# Side-chain recognition between an antibody Fv and a sulfur carrier protein

A glycine ends the chain of the molybdopterin synthase sulfur carrier subunit, and it is this residue that carries sulfur for molybdenum cofactor synthesis. The target here is that subunit from Pseudomonadota, and the binder is an antibody Fv.

Target sequence: MIQLRYFASLREQLGRDTEAIEPSAGATVAELRAFLCARGEPWAAALAPEQRILAAVNQEMARPDSGVADGDEVAFFPPVTGG

Starting design: VH: EVQLVESGGGLVQPGGSLRLSCAASGFPFEYYFMNWVRQAPGKGLEWVGEIEIEGLGGTTHYAESVKGRFTISRDDSKNSLYLQMNSLKTEDTAVYYCARMSFAFVDDIVRLIGFDPWGQGTTVTVSS VL: DIVMTQTPLSLSVTPGQPASISCKSSQSLLDSDGNTKLNWVLQKPGQSPQRLIYEVSNRVSGVPDRFSGSGSGTDFTLKISRVEAEDVGVYYCMQELENSTFGQGTKLEIK

Backbone model:
Amino acid sequence: MIQLRYFASLREQLGRDTEAIEPSAGATVAELRAFLCARGEPWAAALAPEQRILAAVNQEMARPDSGVADGDEVAFFPPVTGG
Amino acid sequence: EVQLVESGGGLVQPGGSLRLSCAASGFPFEYYFMNWVRQAPGKGLEWVGEIEIEGLGGTTHYAESVKGRFTISRDDSKNSLYLQMNSLKTEDTAVYYCARMSFAFVDDIVRLIGFDPWGQGTTVTVSS
Amino acid sequence: DIVMTQTPLSLSVTPGQPASISCKSSQSLLDSDGNTKLNWVLQKPGQSPQRLIYEVSNRVSGVPDRFSGSGSGTDFTLKISRVEAEDVGVYYCMQELENSTFGQGTKLEIK
């Protein structure tokens, strides 16, 4: 299973902070995001391609083409504000 | 491995200009706030400024001592950070470091956790 | 700007003895999420600065447990329980609440 985590306003928008999904859902961050969007609302709006959502795989920042494997943790979150 | 390498330092006269570069590798540069920090000879660290990610508008912030004279920019396609220094003064003499603002995933939030890594620095000397 | 004031500016310590460095900020470093934005940075002789402790008390991976940070609001302390030769360098406190600012630095030497 791939372990998904949602942070900050994305967590609030989706109404959950974690879930497990089958590795067949996608082999890259981009494929996983598209799989989640295909569920419909609230995922379709929250993770729409025009939304600025970042990802990390096993707590390392990842690009859309970064690979994802069975047992990995994938985090989705909006850009960190600060400074 | 995560690396930052500064370049472009040198000797310049007061009133002159100089452009520093910072080459990033080993991480997705476009997702990180970047900073410049300087250290005058025999002195402590002084923050110069920061640039936010383009996803938040690429906003810049500066220390009062350099505001209006220095400009920070980034080119995410080249994994590069820049510092344009104009109207240089002798007190701008320093080693200039670039530094990445790191963050961590703690509970249900993402938090800024300080500068890591730092580059090796590049030396700017402003002298008549 | 938030002013960071360190005391002492210099320490000379016998190996095996404790060291303590104070850092005071001109205003509270507590943010709206309840995080205190105070870090400690070490610059060893001839090296670039490196992270030591973030958010008051969290040691960066690889930092020995003889280093500890504490404090709240405007008053913060870095302690080294038993100073070793590898601990020499300049220690800076640094705030990240509003822009970034550093303390003046505390030079730690072995006597």

Structures and outcomes alike are computed, so each verdict reflects a modelled interface and no laboratory measurement. Binder residues are marked HC (heavy chain) or LC (light chain) and numbered sequentially along each chain; unmarked residues belong to the target.

## Round 1: HC p.Asp108Leu

With HC p.Asp108Leu, in CDR-H3, the design ranks about level with the start, and aspartate stays. Neither version can be placed reliably on the target, so there are no contacts by which to judge this exchange of charge for hydrocarbon.

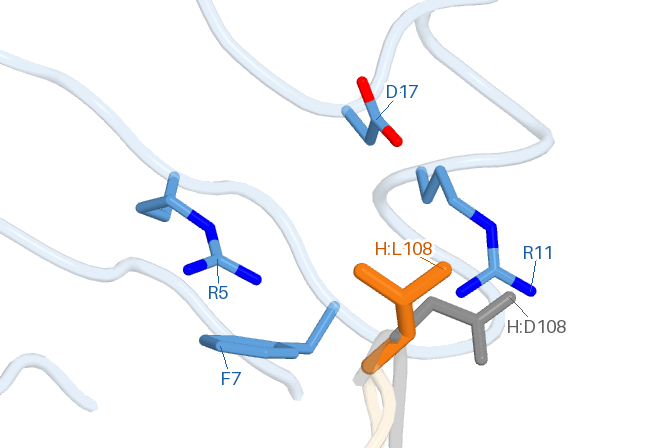
HC p.Asp108Leu, with the old side chain in gray, the new one in orange, and target Arg5, Phe7, Arg11 and Asp17 in blue. Here and below, any dashes link polar atoms that lie close in one sampled model; the text follows the consensus of the predictions, so the two can differ.

## Round 2: HC p.Phe103Tyr

The CDR-H3 substitution HC p.Phe103Tyr scores far above the start and gives the best design so far. A well-defined complex now emerges, with the tyrosine resting against target Met61 and Val80. Only a hydroxyl has been added, and it has no evident hydrogen-bond partner on the target, so the contacts leave the size of the gain unexplained.

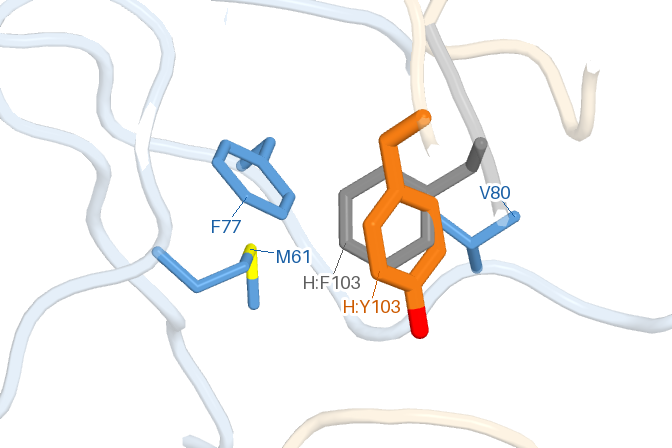
HC p.Phe103Tyr beside target Met61, Phe77 and Val80.

## Round 3: HC p.Glu30Asn

HC p.Glu30Asn, in CDR-H1, ranks far worse and is dropped. The glutamate forms a salt bridge with target Arg63, whereas the asparagine variant has no dependable binding mode. A shorter, neutral amide cannot reproduce the charge pair, which may help orient the Fv.

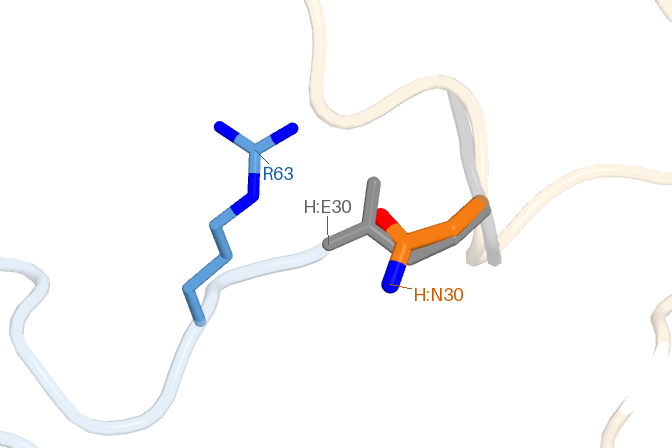
HC p.Glu30Asn laid onto the earlier design's pose, with target Arg63.

## Round 4: HC p.Pro28Thr

Under HC p.Pro28Thr the modelled interface deteriorates sharply, so proline remains. This CDR-H1 proline lies against target Met61 and Arg63. Threonine still meets Arg63 but exchanges the Met61 packing for a hydrogen bond to that residue's backbone. The new bond apparently cannot make up for the ring's fit or its restraint on the loop.

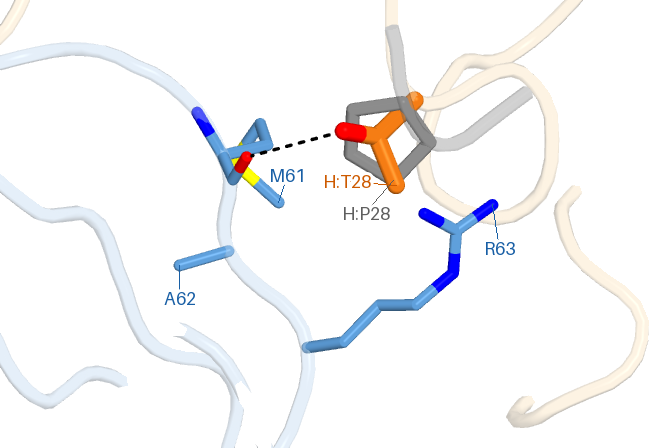
HC p.Pro28Thr with target Met61, Ala62 and Arg63.

## Round 5: HC p.Phe29Tyr

HC p.Phe29Tyr is predicted to be harmless, but brings no gain and is not kept. Either ring only grazes target Arg63. The hydroxyl that matters so much at HC position 103 makes little difference at this CDR-H1 position on the margin of the interface.

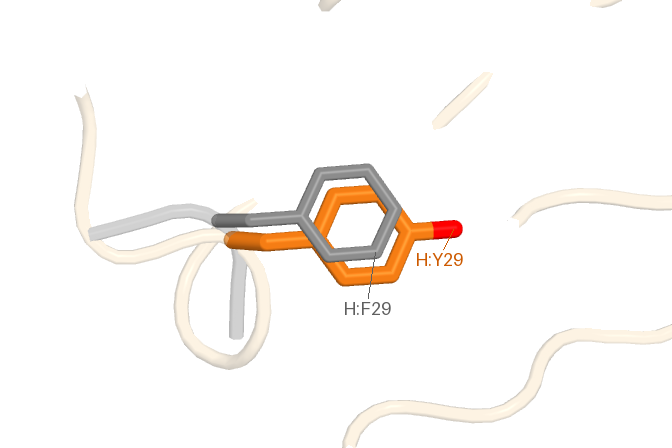
HC p.Phe29Tyr, with no target residue near enough to draw.

## Round 6: HC p.Tyr103Arg

Predicted affinity is far lower with HC p.Tyr103Arg, and tyrosine is retained. The ring's packing against target Met61 and Val80 gives way to an uncertain placement of the whole binder. A flexible, charged side chain is probably a poor partner for these two nonpolar residues.

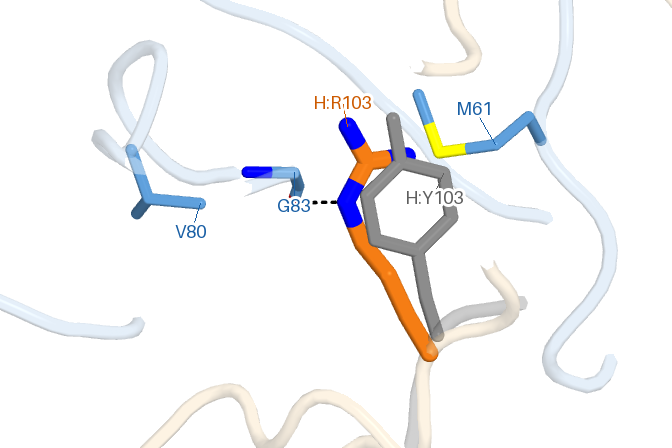
HC p.Tyr103Arg near target Met61, Val80 and Gly83.

## Round 7: HC p.Glu30Trp

The variant carrying HC p.Glu30Trp scores far below the best design so far and is set aside. Tryptophan cannot form glutamate's salt bridge to target Arg63, and no convincing complex is predicted. Indoles can stack on arginine, but the losses with both a small amide and a large ring suggest that negative charge is what counts here.

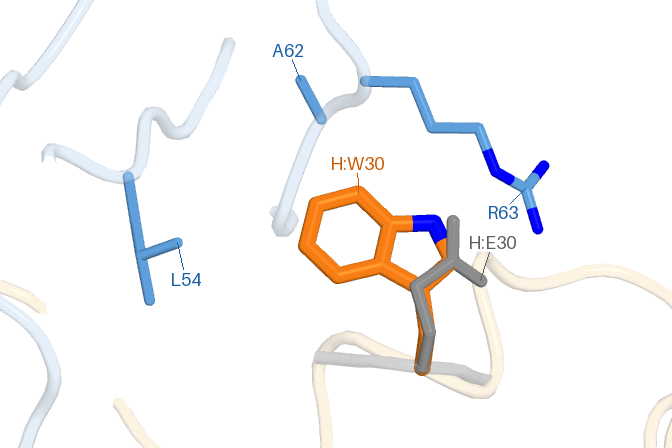
HC p.Glu30Trp superimposed on the earlier design's pose, with target Leu54, Ala62 and Arg63.

## Round 8: HC p.Tyr103Trp

HC p.Tyr103Trp is predicted to be very harmful and goes no further. Where tyrosine fits against target Met61 and Val80, tryptophan leaves the Fv without a reliable orientation. Since phenylalanine also falls short, aromatic character alone seems insufficient; the position may require tyrosine's particular size and polar tip.

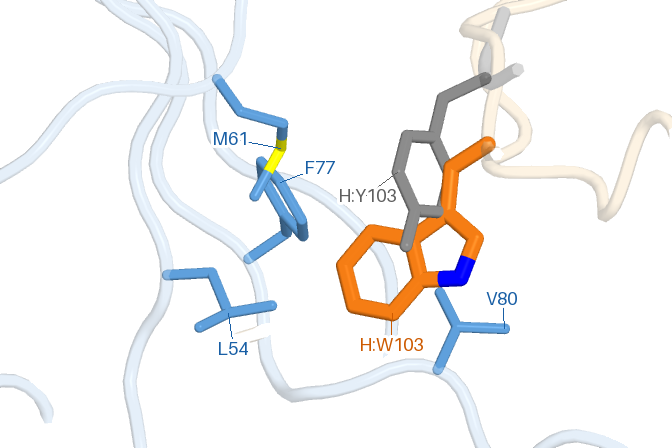
HC p.Tyr103Trp among target Leu54, Met61, Phe77 and Val80.

## Round 9: HC p.Pro28Gly

With HC p.Pro28Gly the design ranks much worse, and the substitution is discarded. Glycine has no side chain to take over proline's contacts with target Met61 and Arg63, and the binding mode becomes uncertain. Like threonine, it also frees the backbone, consistent with proline both providing surface and shaping CDR-H1.

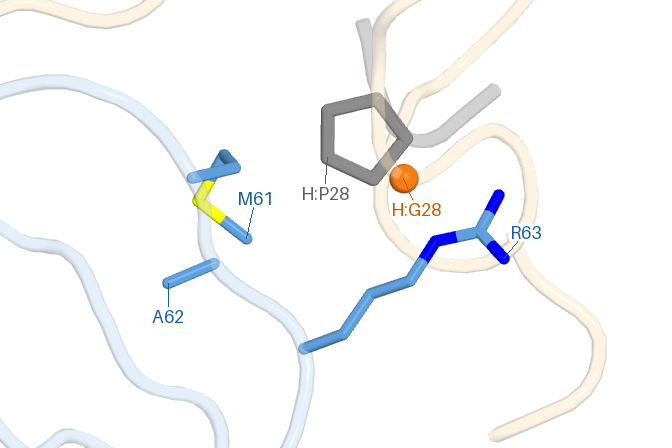
HC p.Pro28Gly beside target Met61, Ala62 and Arg63.

## Round 10: HC p.Gly55Met

With HC p.Gly55Met, in CDR-H2, the modelled interface improves, and the substitution is carried forward. Glycine offers only a hydrogen bond from its backbone to target Arg52. Methionine preserves that bond and adds packing against Arg52, Leu54 and Pro79. Its pliable, nonpolar side chain plausibly covers surface that glycine leaves bare.

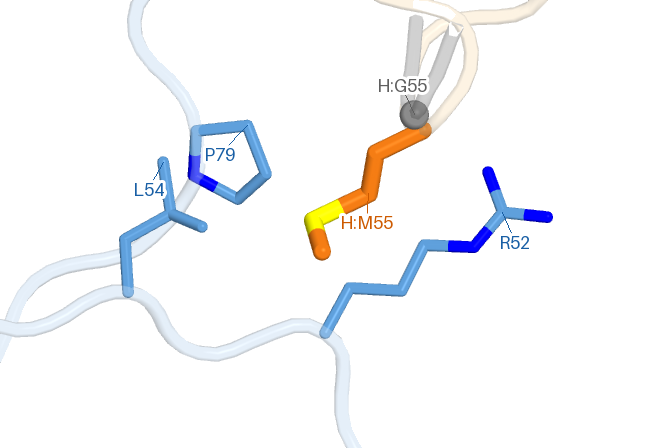
HC p.Gly55Met with target Arg52, Leu54 and Pro79.

## Round 11: HC p.Val110Trp

HC p.Val110Trp, in CDR-H3, scores far below the best design so far and is rejected. Valine nestles against target Phe7, Phe77 and Val80. Tryptophan keeps both phenylalanines and reaches Ala56 and Gln59, but loses Val80, and the binder shifts.

CDR-H2 gains contacts: HC Glu52 forms a salt bridge with target Arg52, HC Leu56 lies against the same arginine, and HC Met55 meets Pro64. In CDR-H1, however, HC Pro28 leaves Met61 and Arg63, and HC Tyr31 leaves Leu54. The bulky indole seems to lever the Fv away from contacts worth more than the new ones.

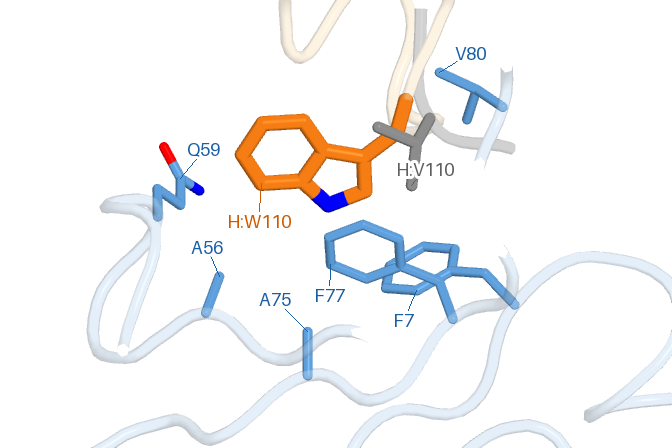
HC p.Val110Trp among target Phe7, Ala56, Gln59, Ala75, Phe77 and Val80.

## Round 12: HC p.Ile109Gln

Predicted affinity is higher after HC p.Ile109Gln, which joins the best design so far. Both side chains merely brush target Phe7, so direct contacts do not explain the gain. A polar amide may suit a CDR-H3 position that the target scarcely covers.

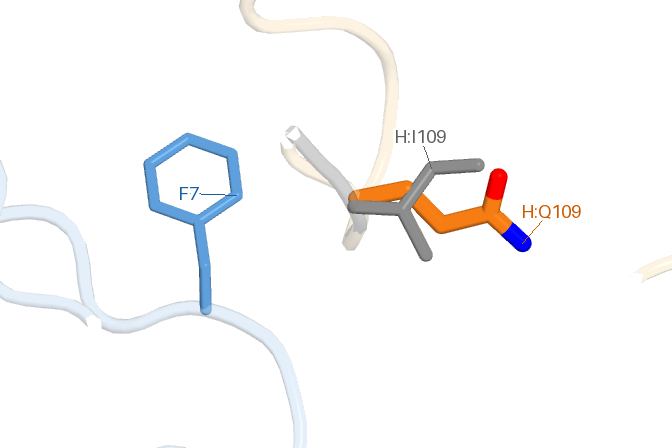
HC p.Ile109Gln near target Phe7.

## Round 13: LC p.Leu97Tyr

LC p.Leu97Tyr, in CDR-L3, leaves the ranking essentially unchanged, and leucine stays. Each residue makes only glancing contact with the target's terminal Gly83, so the larger ring appears to find nothing more to engage.

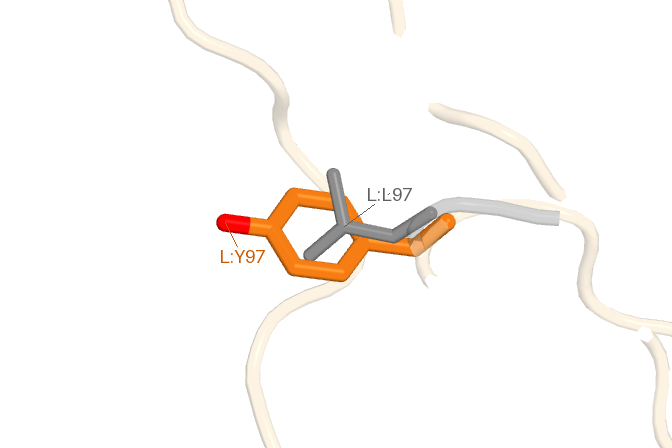
LC p.Leu97Tyr, with no target residue within drawing distance.

## Round 14: HC p.Ile53Gln

Predicted affinity is much lower after HC p.Ile53Gln, which is not adopted. This CDR-H2 isoleucine lightly touches target Leu54 and Pro79, while glutamine just reaches Val80. Nearby, HC Met55 loses its packing against Arg52. Isoleucine may therefore act indirectly, supporting the loop that presents the methionine, so sparse contact does not mean a position is free to change.

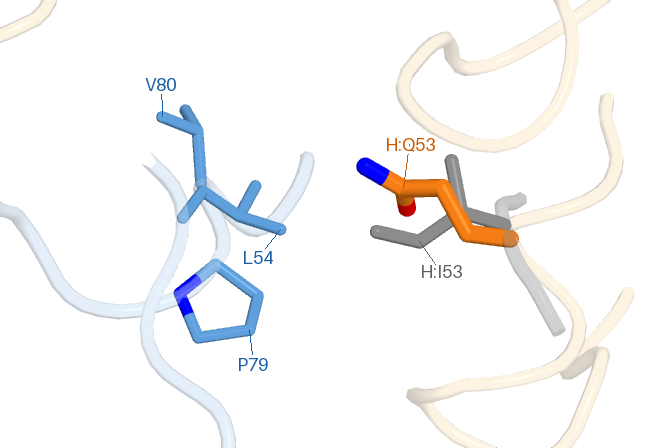
HC p.Ile53Gln with target Leu54, Pro79 and Val80.

## Round 15: HC p.Val106Ser

The CDR-H3 substitution HC p.Val106Ser ranks better and is kept. Valine only skims target Phe7, whereas serine hydrogen-bonds through its backbone to Arg5. HC Asp108 changes too: it gives up its salt bridge and packing with Arg11 and its main-chain bond with Ala8, and its backbone now bonds to Arg11. The small polar residue probably lets the loop settle differently, with a net benefit despite the lost charge pair.

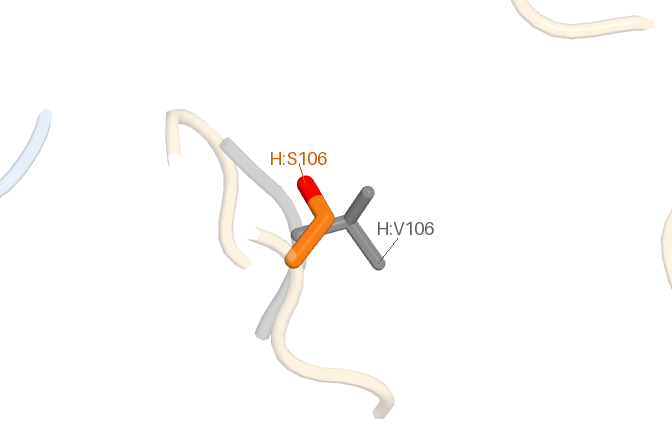
HC p.Val106Ser, with no target residue close enough to be shown.

## Round 16: HC p.Asp108Gly

HC p.Asp108Gly ranks worse, so aspartate remains. The bond from aspartate's backbone to target Arg11 is replaced by one between the main chains of glycine and target Ala8, and both HC Ser106 and HC Asp107 lose their backbone bonds to Arg5. Glycine's flexibility may disturb this stretch of loop. The neutral result with leucine in round 1 is no real comparison, since that design lacks a defined complex.

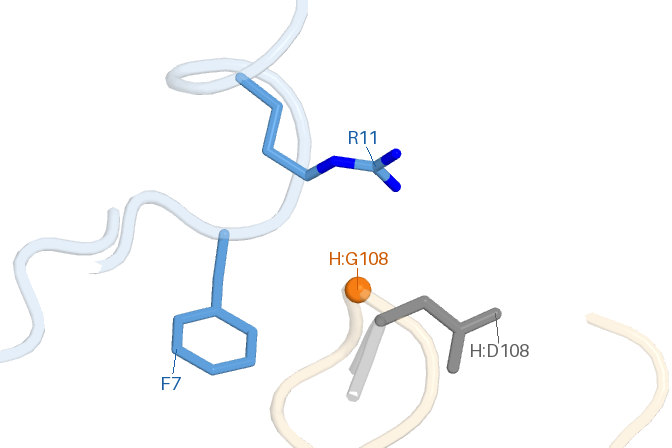
HC p.Asp108Gly beside target Phe7 and Arg11.

## Round 17: HC p.Phe105Val

Under HC p.Phe105Val, in CDR-H3, the modelled interface deteriorates greatly, and phenylalanine is retained. Its ring spans target Phe7, Ala56, Gln59 and Phe77. Valine no longer reaches Phe77, and the backbone bonds from HC Ser106 and HC Asp107 to Arg5 disappear. The ring likely both fills this partly aromatic patch and steadies the adjoining loop.

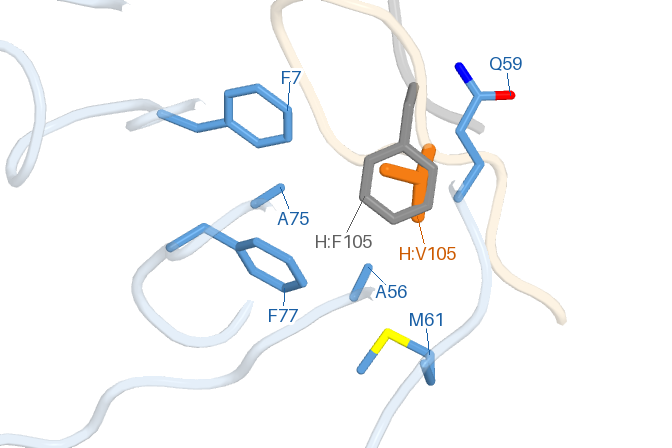
HC p.Phe105Val among target Phe7, Ala56, Gln59, Met61, Ala75 and Phe77.

## The resulting design

The best design overall comes from round 15 and ranks far above the start. It combines HC p.Gly55Met, HC p.Phe103Tyr, HC p.Val106Ser and HC p.Ile109Gln.

Final design: VH: EVQLVESGGGLVQPGGSLRLSCAASGFPFEYYFMNWVRQAPGKGLEWVGEIEIEMLGGTTHYAESVKGRFTISRDDSKNSLYLQMNSLKTEDTAVYYCARMSYAFSDDQVRLIGFDPWGQGTTVTVSS VL: DIVMTQTPLSLSVTPGQPASISCKSSQSLLDSDGNTKLNWVLQKPGQSPQRLIYEVSNRVSGVPDRFSGSGSGTDFTLKISRVEAEDVGVYYCMQELENSTFGQGTKLEIK

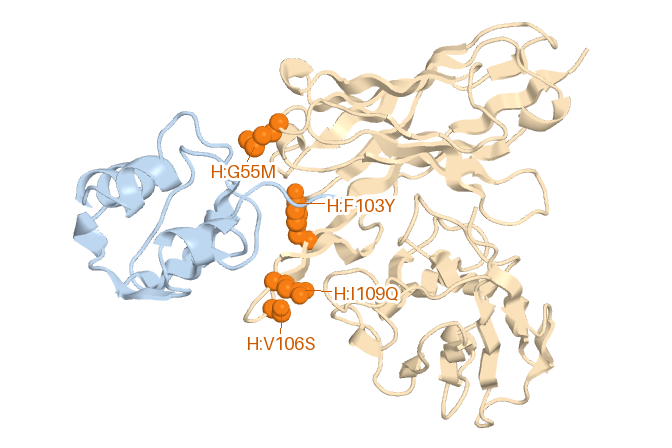
The whole final complex, with the target in pale blue, the binder in pale orange and side chains that differ from the start as orange spheres.

## What this target wants from a binder

The predictions favor an interface carried by the heavy chain, with closely sized CDR-H3 side chains on the target's nonpolar surface. They prefer tyrosine at HC position 103 against Met61 and Val80, and phenylalanine at HC position 105 and compact valine at HC position 110 against Phe7 and Phe77. Between these anchors they favor polar residues: HC Ser106, HC Asp107 and HC Asp108 present their backbones to Arg5 or Arg11, followed by HC Gln109.

In CDR-H1, the preference is for rigid HC Pro28 against Met61 and Arg63, and acidic HC Glu30 opposite Arg63. In CDR-H2, it is for a long nonpolar side chain such as HC Met55 across Arg52, Leu54 and Pro79, with HC Ile53 close by. HC Tyr31, HC Tyr32, HC Leu56 and HC Leu112 add packing, and LC Asn99 makes a main-chain bond with Gly83, although no substitution tests these positions.

The predictions disfavor removing the charge at HC position 30, replacing HC Pro28 or HC Tyr103, shrinking HC Phe105, putting a bulky ring in place of HC Val110, making HC Ile53 polar, or placing glycine at HC position 108. They favor added contact where it leaves the existing anchors in place.